The target is glycoprotein hormone alpha-2 from jawed vertebrates (Gnathostomata).

Target sequence: MPMASPQTLLFCLLFLVVTEGRGQQAAIPGCHLHPFNVTVRSDRQGTCQGSHVAQACVGHCESSAFPSRYSVLVASGYRHNVTSISQCCTITGLRKVKVQLQCGGGRREELEIFTARACQCDMCRLSRY

Starting nanobody, numbered sequentially along the chain: QVQLQESGGGLVQAGGSLRLSCAASGSTYGILSMGWYRQAPGKEREFVATILFDGSTDYADSVKGRFTISRDNAKNTVYLQMNSLKPEDTAVYYCAVNKLILGRPPTIDVYWGQGTQVTVSS

The predicted pose of the binder on its target:
Amino acid sequence: MPMASPQTLLFCLLFLVVTEGRGQQAAIPGCHLHPFNVTVRSDRQGTCQGSHVAQACVGHCESSAFPSRYSVLVASGYRHNVTSISQCCTITGLRKVKVQLQCGGGRREELEIFTARACQCDMCRLSRY
Amino acid sequence: QVQLQESGGGLVQAGGSLRLSCAASGSTYGILSMGWYRQAPGKEREFVATILFDGSTDYADSVKGRFTISRDNAKNTVYLQMNSLKPEDTAVYYCAVNKLILGRPPTIDVYWGQGTQVTVSS
């Protein structure tokens, strides 16, 4: 099933979904800002566009599974004998940036877009879109 | 393709209030932000307010404390509550929607409404 929301897809672009075991001391942290080129187009007149280096969050986050504590076993009627914890590489802050667009006739226009300012491994979130 | 329908403009006395609405329809997946710009005759278009997909908001300094932007996600509709209006708020107000198009490279497309006139008489 595709995650149909582009906001969800933007967050998915920020995650490397590869889960690594803990066989060695993992490089930490696994979730960092990375630059990406984005094209911004304004179609009111159909003629303005520009490129900007935006920031995304990209990386790996820890996922763990371990035998459930006895209290969890009892509470679940012994149905949940494994406890799993997963984290996702997530944007934790946004920054407003101004983008210059080139329009026909040598004119320039300015628009504001938002980009990632900070990244963190955090509990994964469901898309609301 | 995103279609934007604006409403709520008009003539109001200084100190009064108006509420603008902008409903987005069509291909609404990928909307990162919805917001408002305004343009007075002979002037450049200026940023007014925006609301992002995570609910955070931003305002131009000239409208902070007087204007409030909000969004109804179920209806893909953004609202601009404009209070304590001043004659310098007179302008055509444009709804703008930033939509992310995934690709290589990714693109942000900005869609505009046709505008709604707000006139504040002294």

All structures and outcomes described here are computed predictions, and none is a measurement.

## Trial 1: position 109

The binder receives alanine in place of Asp109, a CDR3 residue that forms a salt bridge with target Arg41. Given this substitution, the variant is expected to fall short of the parent sequence (the best design so far) in binding. It cannot be placed confidently on the target, possibly because alanine offers the arginine no opposite charge. Asp109 stays.

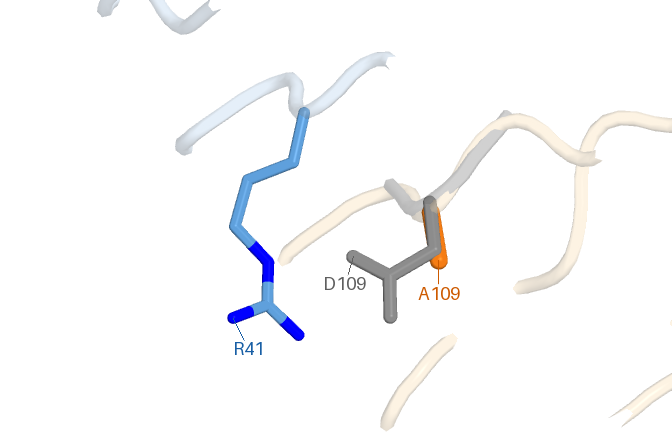
Alanine in place of Asp109 near target Arg41, overlaid on the parent pose, with the old side chain gray, the new one orange and target residues blue. Throughout, dashed lines are the polar contacts of just the one model drawn; the text goes by what most predictions agree on, which may be fewer bonds.

## Trial 2: positions 100 and 109

CDR3 takes phenylalanine in place of Leu100, which has no stable target contact, and glutamate in place of Asp109, the partner of target Arg41. In this variant, predicted recognition of the target is improved over the parent sequence. Phe100 rests against target Phe36 and Glu109 keeps the salt bridge, although binder Val110 loses a backbone hydrogen bond to target Asp43. Either aromatic packing or the longer acid's reach could be responsible. Both substitutions are carried forward.

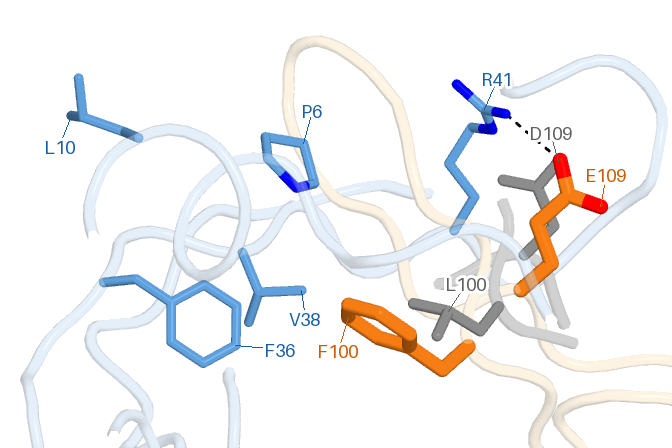
The substitutions to Phe100 and Glu109, with target Phe36, Val38 and Arg41.

## Trial 3: positions 31, 54 and 107

This variant has proline in place of Ile31 (CDR1), asparagine in place of Asp54 (CDR2) and histidine in place of Thr107 (CDR3). Ile31 grazes target Tyr129, Asp54 grazes target Leu94, and Thr107 lies against target Thr39 and Arg41. With these substitutions, the binder is predicted to hold the target much less firmly. No reliable pose emerges. Proline may distort CDR1, or histidine may fit poorly against the target strand. All three are discarded.

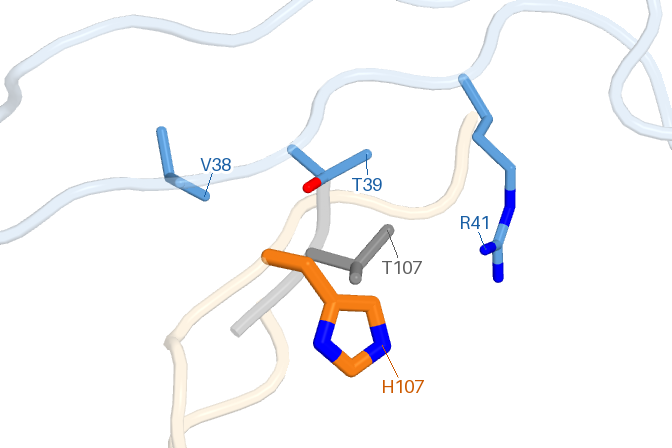
Histidine in place of Thr107, overlaid on the parent pose, with target Val38, Thr39 and Arg41.

## Trial 4: position 108

CDR3 receives valine in place of Ile108, whose side chain contacts target Val38, Val40 and Ile113 while its backbone hydrogen-bonds to target Thr39 and Arg41. The variant seems, by prediction, to bind far less strongly than the parent sequence. Its position on the target is uncertain. Valine is only one carbon smaller, suggesting that this hydrophobic patch needs a close fit. Ile108 is retained.

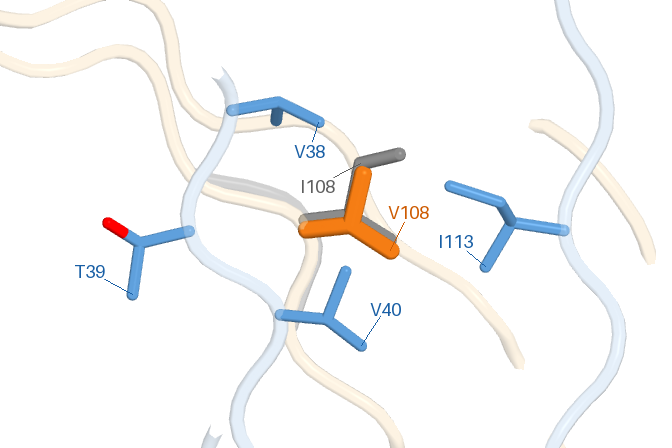
Valine in place of Ile108, with target Val38, Thr39, Val40 and Ile113.

## Trial 5: positions 53, 100 and 102

The substitutions are tyrosine in place of Phe53 (CDR2), methionine in place of Phe100 and tyrosine in place of Leu102 (both CDR3). Phe53 touches target Ile91, Leu94 and Tyr129, Phe100 touches target Phe36, and Leu102 touches target Pro6. For predicted binding, the combination is detrimental. Tyr53 keeps only target Tyr129, and neither CDR3 replacement makes a lasting contact. Reduced hydrophobic packing is a plausible cause, though no single position can be blamed. The parent sequence stands.

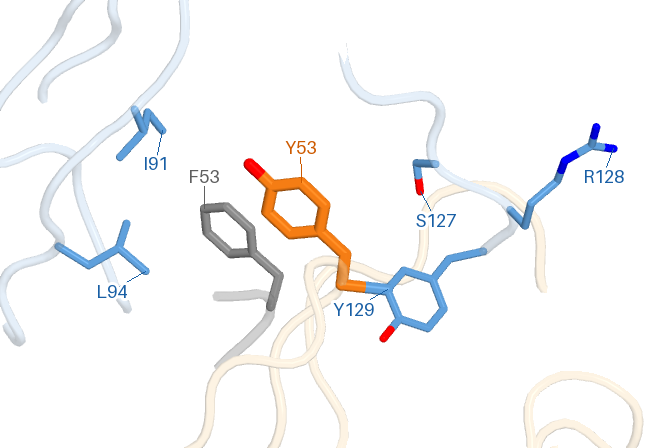
Tyrosine in place of Phe53, with target Ile91, Leu94 and Tyr129.

## Trial 6: position 98

The variant carries lysine in place of Asn98, a CDR3 residue that brushes target Glu112 and Ile113. If tested, it should come out ahead of the parent sequence, according to the prediction. Lys98 only skims target Glu112, so the contacts do not explain the gain, although attraction between opposite charges may contribute. Lys98 is adopted.

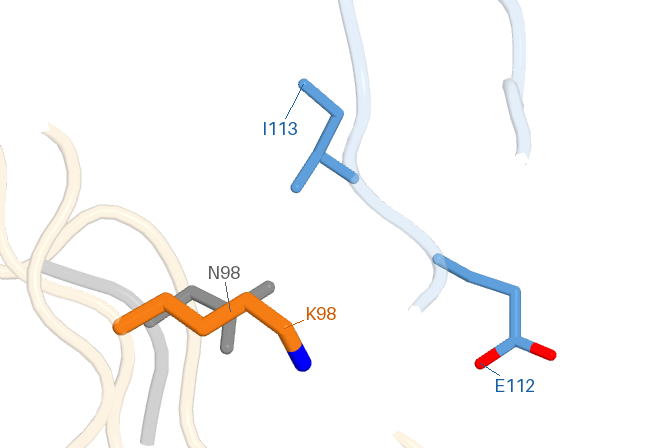
Lysine in place of Asn98, with target Glu112 and Ile113.

## Trial 7: position 58

CDR2 takes valine in place of Asp58, which forms a salt bridge with target Lys96 and touches target Phe114. Given valine here, the variant is expected to fall far short of the parent sequence. No dependable complex is modelled. Pairing with the lysine probably matters more than any hydrophobic contact valine could make with the phenylalanine. Asp58 stays.

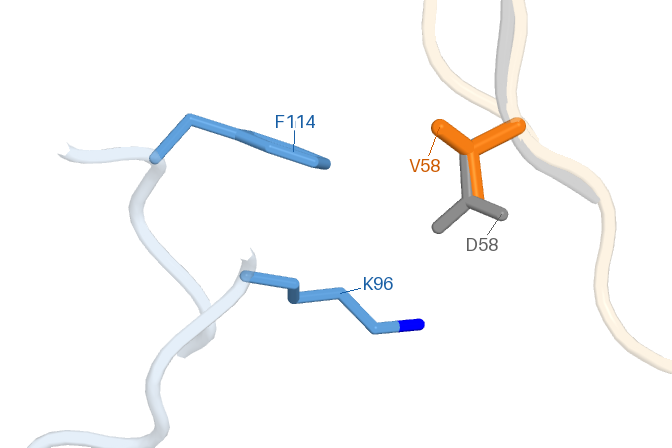
Valine in place of Asp58, overlaid on the parent pose, with target Lys96 and Phe114.

## Trial 8: positions 53, 54 and 109

This trial combines tryptophan in place of Phe53, asparagine in place of Asp54 and aspartate in place of Glu109. Phe53 contacts target Ile91 and Leu94, Asp54 grazes that leucine, and Glu109 pairs with target Arg41. Predicted recognition of the target is much poorer than in the parent sequence. The binder finds no convincing pose. The shorter acid may reach the arginine less easily, but its effect cannot be separated from the CDR2 substitutions. None is kept.

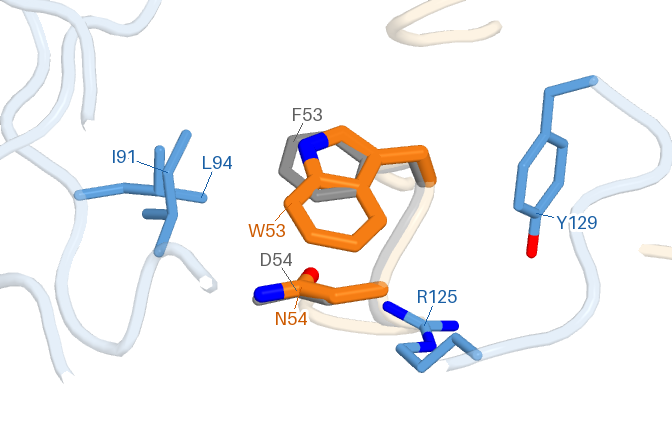
The substitutions to Trp53 and Asn54, overlaid on the parent pose, with target Ile91, Leu94 and Tyr129.

## Trial 9: positions 29, 50 and 110

The binder receives phenylalanine in place of Tyr29 (CDR1), arginine in place of Thr50 (CDR2) and threonine in place of Val110 (CDR3). Tyr29 has no consistent contact, and Thr50 meets target Phe114. Val110 touches target Ser42 and Leu111 and hydrogen-bonds through its backbone to target Arg41. With these substitutions, the modelled binder holds the target far less firmly. Its placement is unresolved. A long, charged arginine or a polar threonine could each disturb largely nonpolar packing. The parent sequence is unchanged.

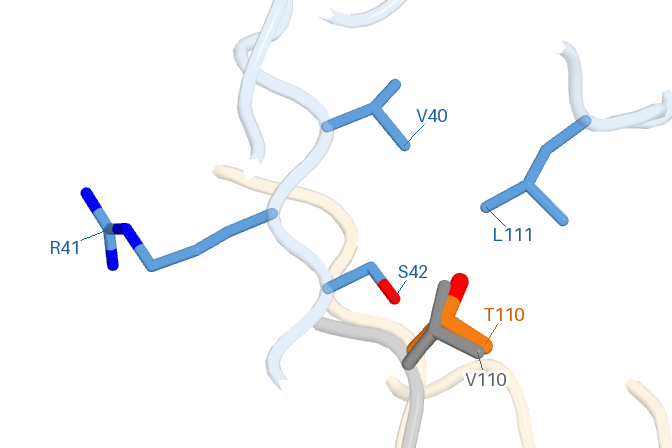
Threonine in place of Val110, overlaid on the parent pose, with target Arg41, Ser42 and Leu111.

## Trial 10: position 108

CDR3 takes tryptophan in place of Ile108, which contacts target Val38 and Ile113 and pairs with the backbone of target Thr39 and Arg41. This variant appears, in the model, to bind much less strongly than the parent sequence. It has no trustworthy pose. Since a smaller side chain also fares badly, the site seems to select for shape as well as hydrophobicity. Ile108 remains.

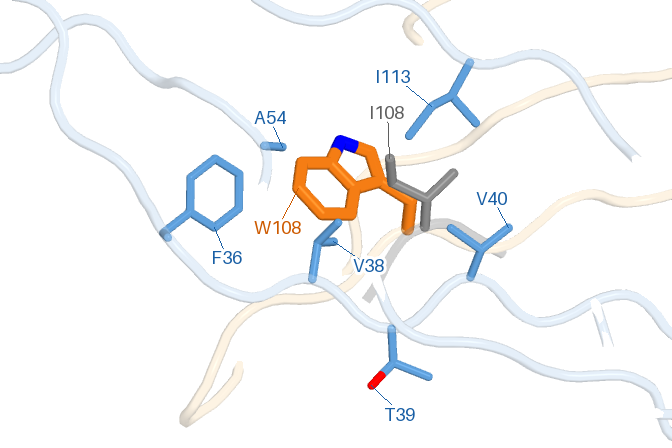
Tryptophan in place of Ile108, overlaid on the parent pose, with target Val38, Val40 and Ile113.

## Trial 11: position 100

The variant has valine in place of Phe100, the CDR3 residue resting on target Phe36. For predicted binding, the substitution is roughly neutral. Val100 makes no persistent contact, but binder Gln1 gains packing and a hydrogen bond with target Arg44, and binder Glu109 now also packs against target Arg41. The aromatic contact may be dispensable, or these gains may offset its loss. Phe100 is retained.

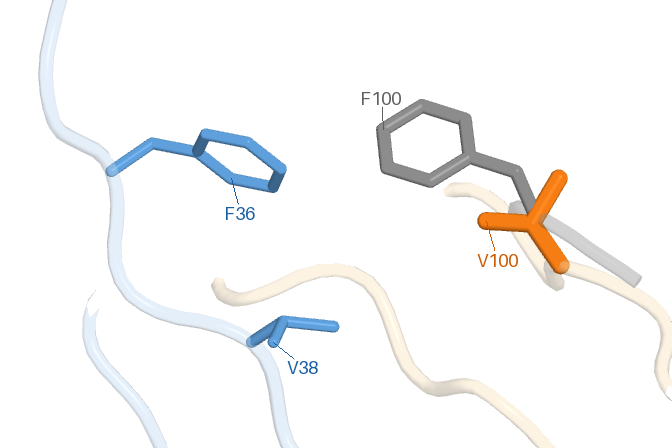
Valine in place of Phe100, with target Phe36 and Val38.

## Trial 12: position 107

CDR3 receives valine in place of Thr107, which lies against target Thr39 and Arg41. In a test, the variant would be expected to finish ahead of the parent sequence. Val107 keeps both contacts, while binder Pro106 gains one with target Val38 and binder Gln1 with target Arg44. Exchanging a hydroxyl for a methyl preserves the compact, branched shape and may suit the nonpolar parts of the neighboring target side chains. Val107 is carried forward.

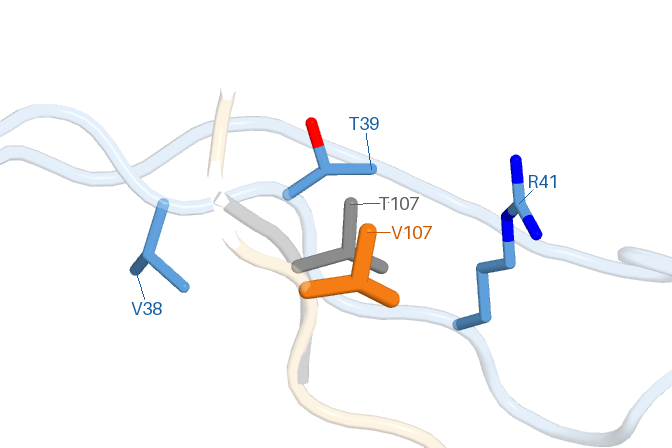
Valine in place of Thr107, with target Val38, Thr39 and Arg41.

## Trial 13: position 53

CDR2 takes tryptophan in place of Phe53, which here touches target Leu94 and Tyr129. Given this substitution, the variant is expected to roughly equal the parent sequence in binding. Trp53 contacts target Ile91 and Leu94, and binder Leu52 loses its contact with that leucine. The larger ring seems to redistribute packing without improving it, and is unlikely to explain trial 8 alone. Phe53 stays.

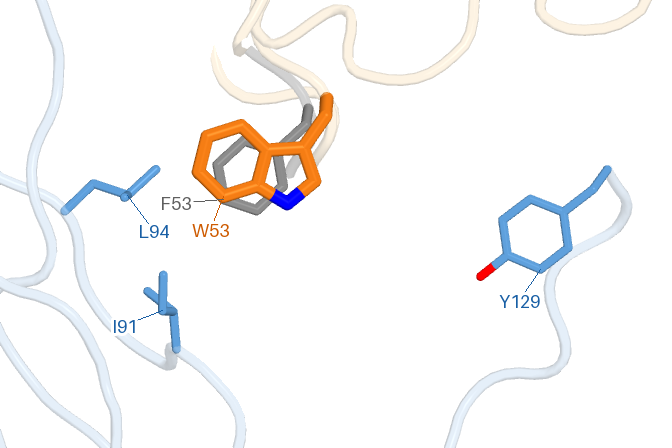
Tryptophan in place of Phe53, with target Ile91, Leu94 and Tyr129.

## Trial 14: positions 58 and 109

The substitutions are tyrosine in place of Asp58 and aspartate in place of Glu109. Asp58 pairs with target Lys96 but lies near the like-charged target Glu112. Glu109 pairs with target Arg41 and touches target Asp43 and Arg44. Modelled recognition of the target is far poorer than in the parent sequence. No pose is assigned with confidence. Losing the charge at position 58 probably outweighs any relief of repulsion, consistent with trial 7, and the shorter acid at 109 may also contribute. Both are dropped.

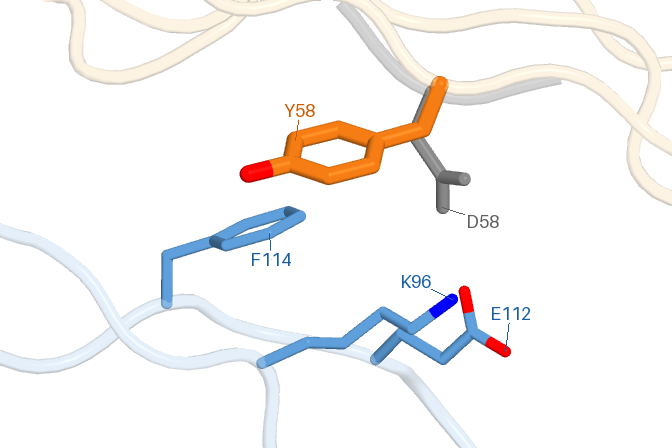
Tyrosine in place of Asp58, overlaid on the parent pose, with target Lys96, Glu112 and Phe114.

## Trial 15: positions 52, 54 and 102

This variant has valine in place of Leu52 and asparagine in place of Asp54 in CDR2, with arginine in place of Leu102 in CDR3. Leu52 contacts target Leu94 and Phe114, Asp54 grazes target Leu94, and Leu102 now has no stable partner. With these substitutions, the binder is predicted to hold the target more firmly. Val52 keeps only target Phe114, Asn54 settles against target Leu94, and Arg102 makes no lasting contact. A neutral amide may sit beside leucine more easily than an acid, but Asn54 also appears in the unfavorable trials 3 and 8, so credit remains with the combination. All three are adopted.

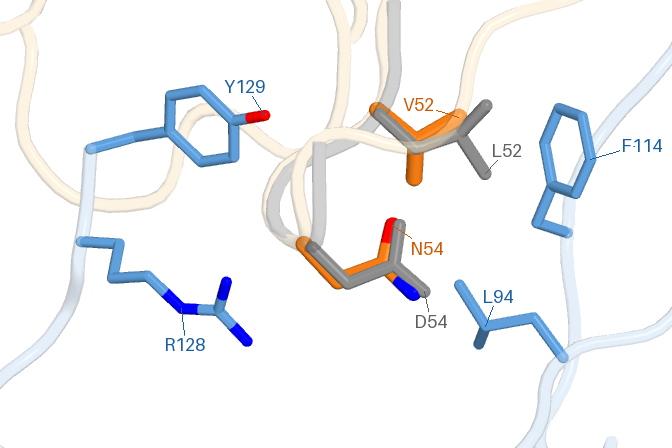
The substitutions to Val52 and Asn54, with target Leu94 and Phe114.

## Trial 16: positions 107 and 110

CDR3 receives asparagine in place of Val107 and tyrosine in place of Val110. Val107 contacts target Thr39 and Arg41, while Val110 touches target Ser42 and Leu111 and bonds to the backbone of target Arg41. The variant seems, as computed, to bind far less strongly than the parent sequence. It cannot be positioned reliably. Asparagine is more polar and less suited to an extended strand than valine, and tyrosine may crowd the site. Both valines stay.

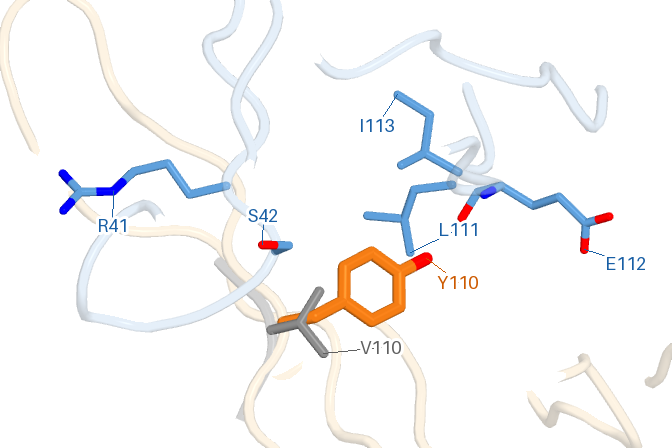
Tyrosine in place of Val110, overlaid on the parent pose, with target Arg41, Ser42 and Leu111.

## Trial 17: positions 29, 32 and 107

The binder takes phenylalanine in place of Tyr29, arginine in place of Leu32 and isoleucine in place of Val107. Neither CDR1 residue has a regular target contact, whereas Val107 touches target Thr39 and Arg41. For predicted binding, this set is detrimental. Phe29 remains unengaged, Arg32 brushes target Ile91, and Ile107 keeps only target Arg41, although binder Val52 gains contact with target Leu94. A poorer fit at 107 or the new charge in CDR1 could be responsible. None is carried forward.

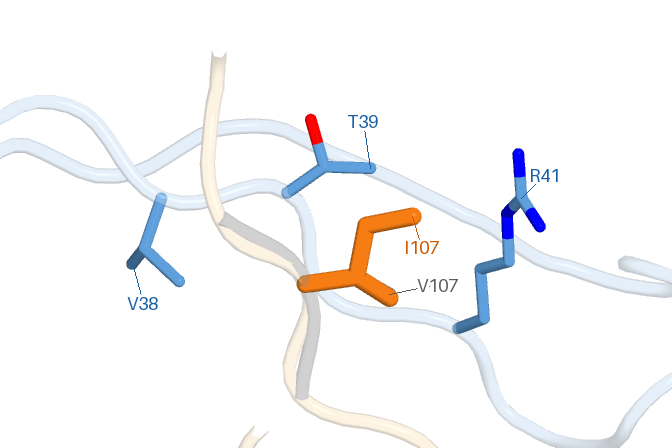
Isoleucine in place of Val107, with target Val38, Thr39 and Arg41.

## Final design and target preferences

The best design comes from trial 15 and differs from the start by Val52, Asn54, Lys98, Phe100, Arg102, Val107 and Glu109. It has a confidently modelled interface and is predicted to bind far better than the starting nanobody.

Final sequence: QVQLQESGGGLVQAGGSLRLSCAASGSTYGILSMGWYRQAPGKEREFVATIVFNGSTDYADSVKGRFTISRDNAKNTVYLQMNSLKPEDTAVYYCAVKKFIRGRPPVIEVYWGQGTQVTVSS

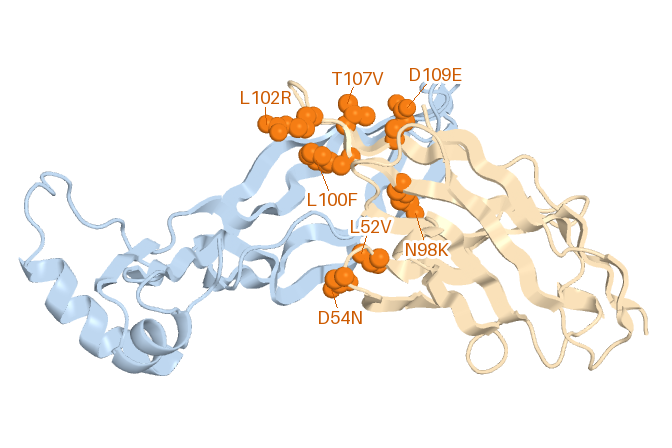
The final complex, with the target pale blue, the binder pale orange and side chains that differ from the start as orange spheres.

The predictions favor a binder whose CDR3 residues 106 to 110 run alongside the target strand, pairing backbones at target Thr39 and Arg41. Within this segment they favor compact valine at 107, isoleucine at 108 against target Val38 and Ile113, and an acid at 109, probably glutamate, for target Arg41. Valine at 110 suits target Leu111, although its replacements appear only in combinations.

In CDR2, the predictions favor Asp58 opposite target Lys96, small residues at 50 and 52 against target Phe114, and phenylalanine or tryptophan at 53 near target Leu94. Asn54 is favored only as part of a combination. Elsewhere, lysine at binder position 98 helps for reasons that remain unclear, and position 100 can do without an aromatic ring. The substitutions most clearly disfavored are those that shrink or enlarge binder Ile108 or remove the negative charge from binder position 58 or 109.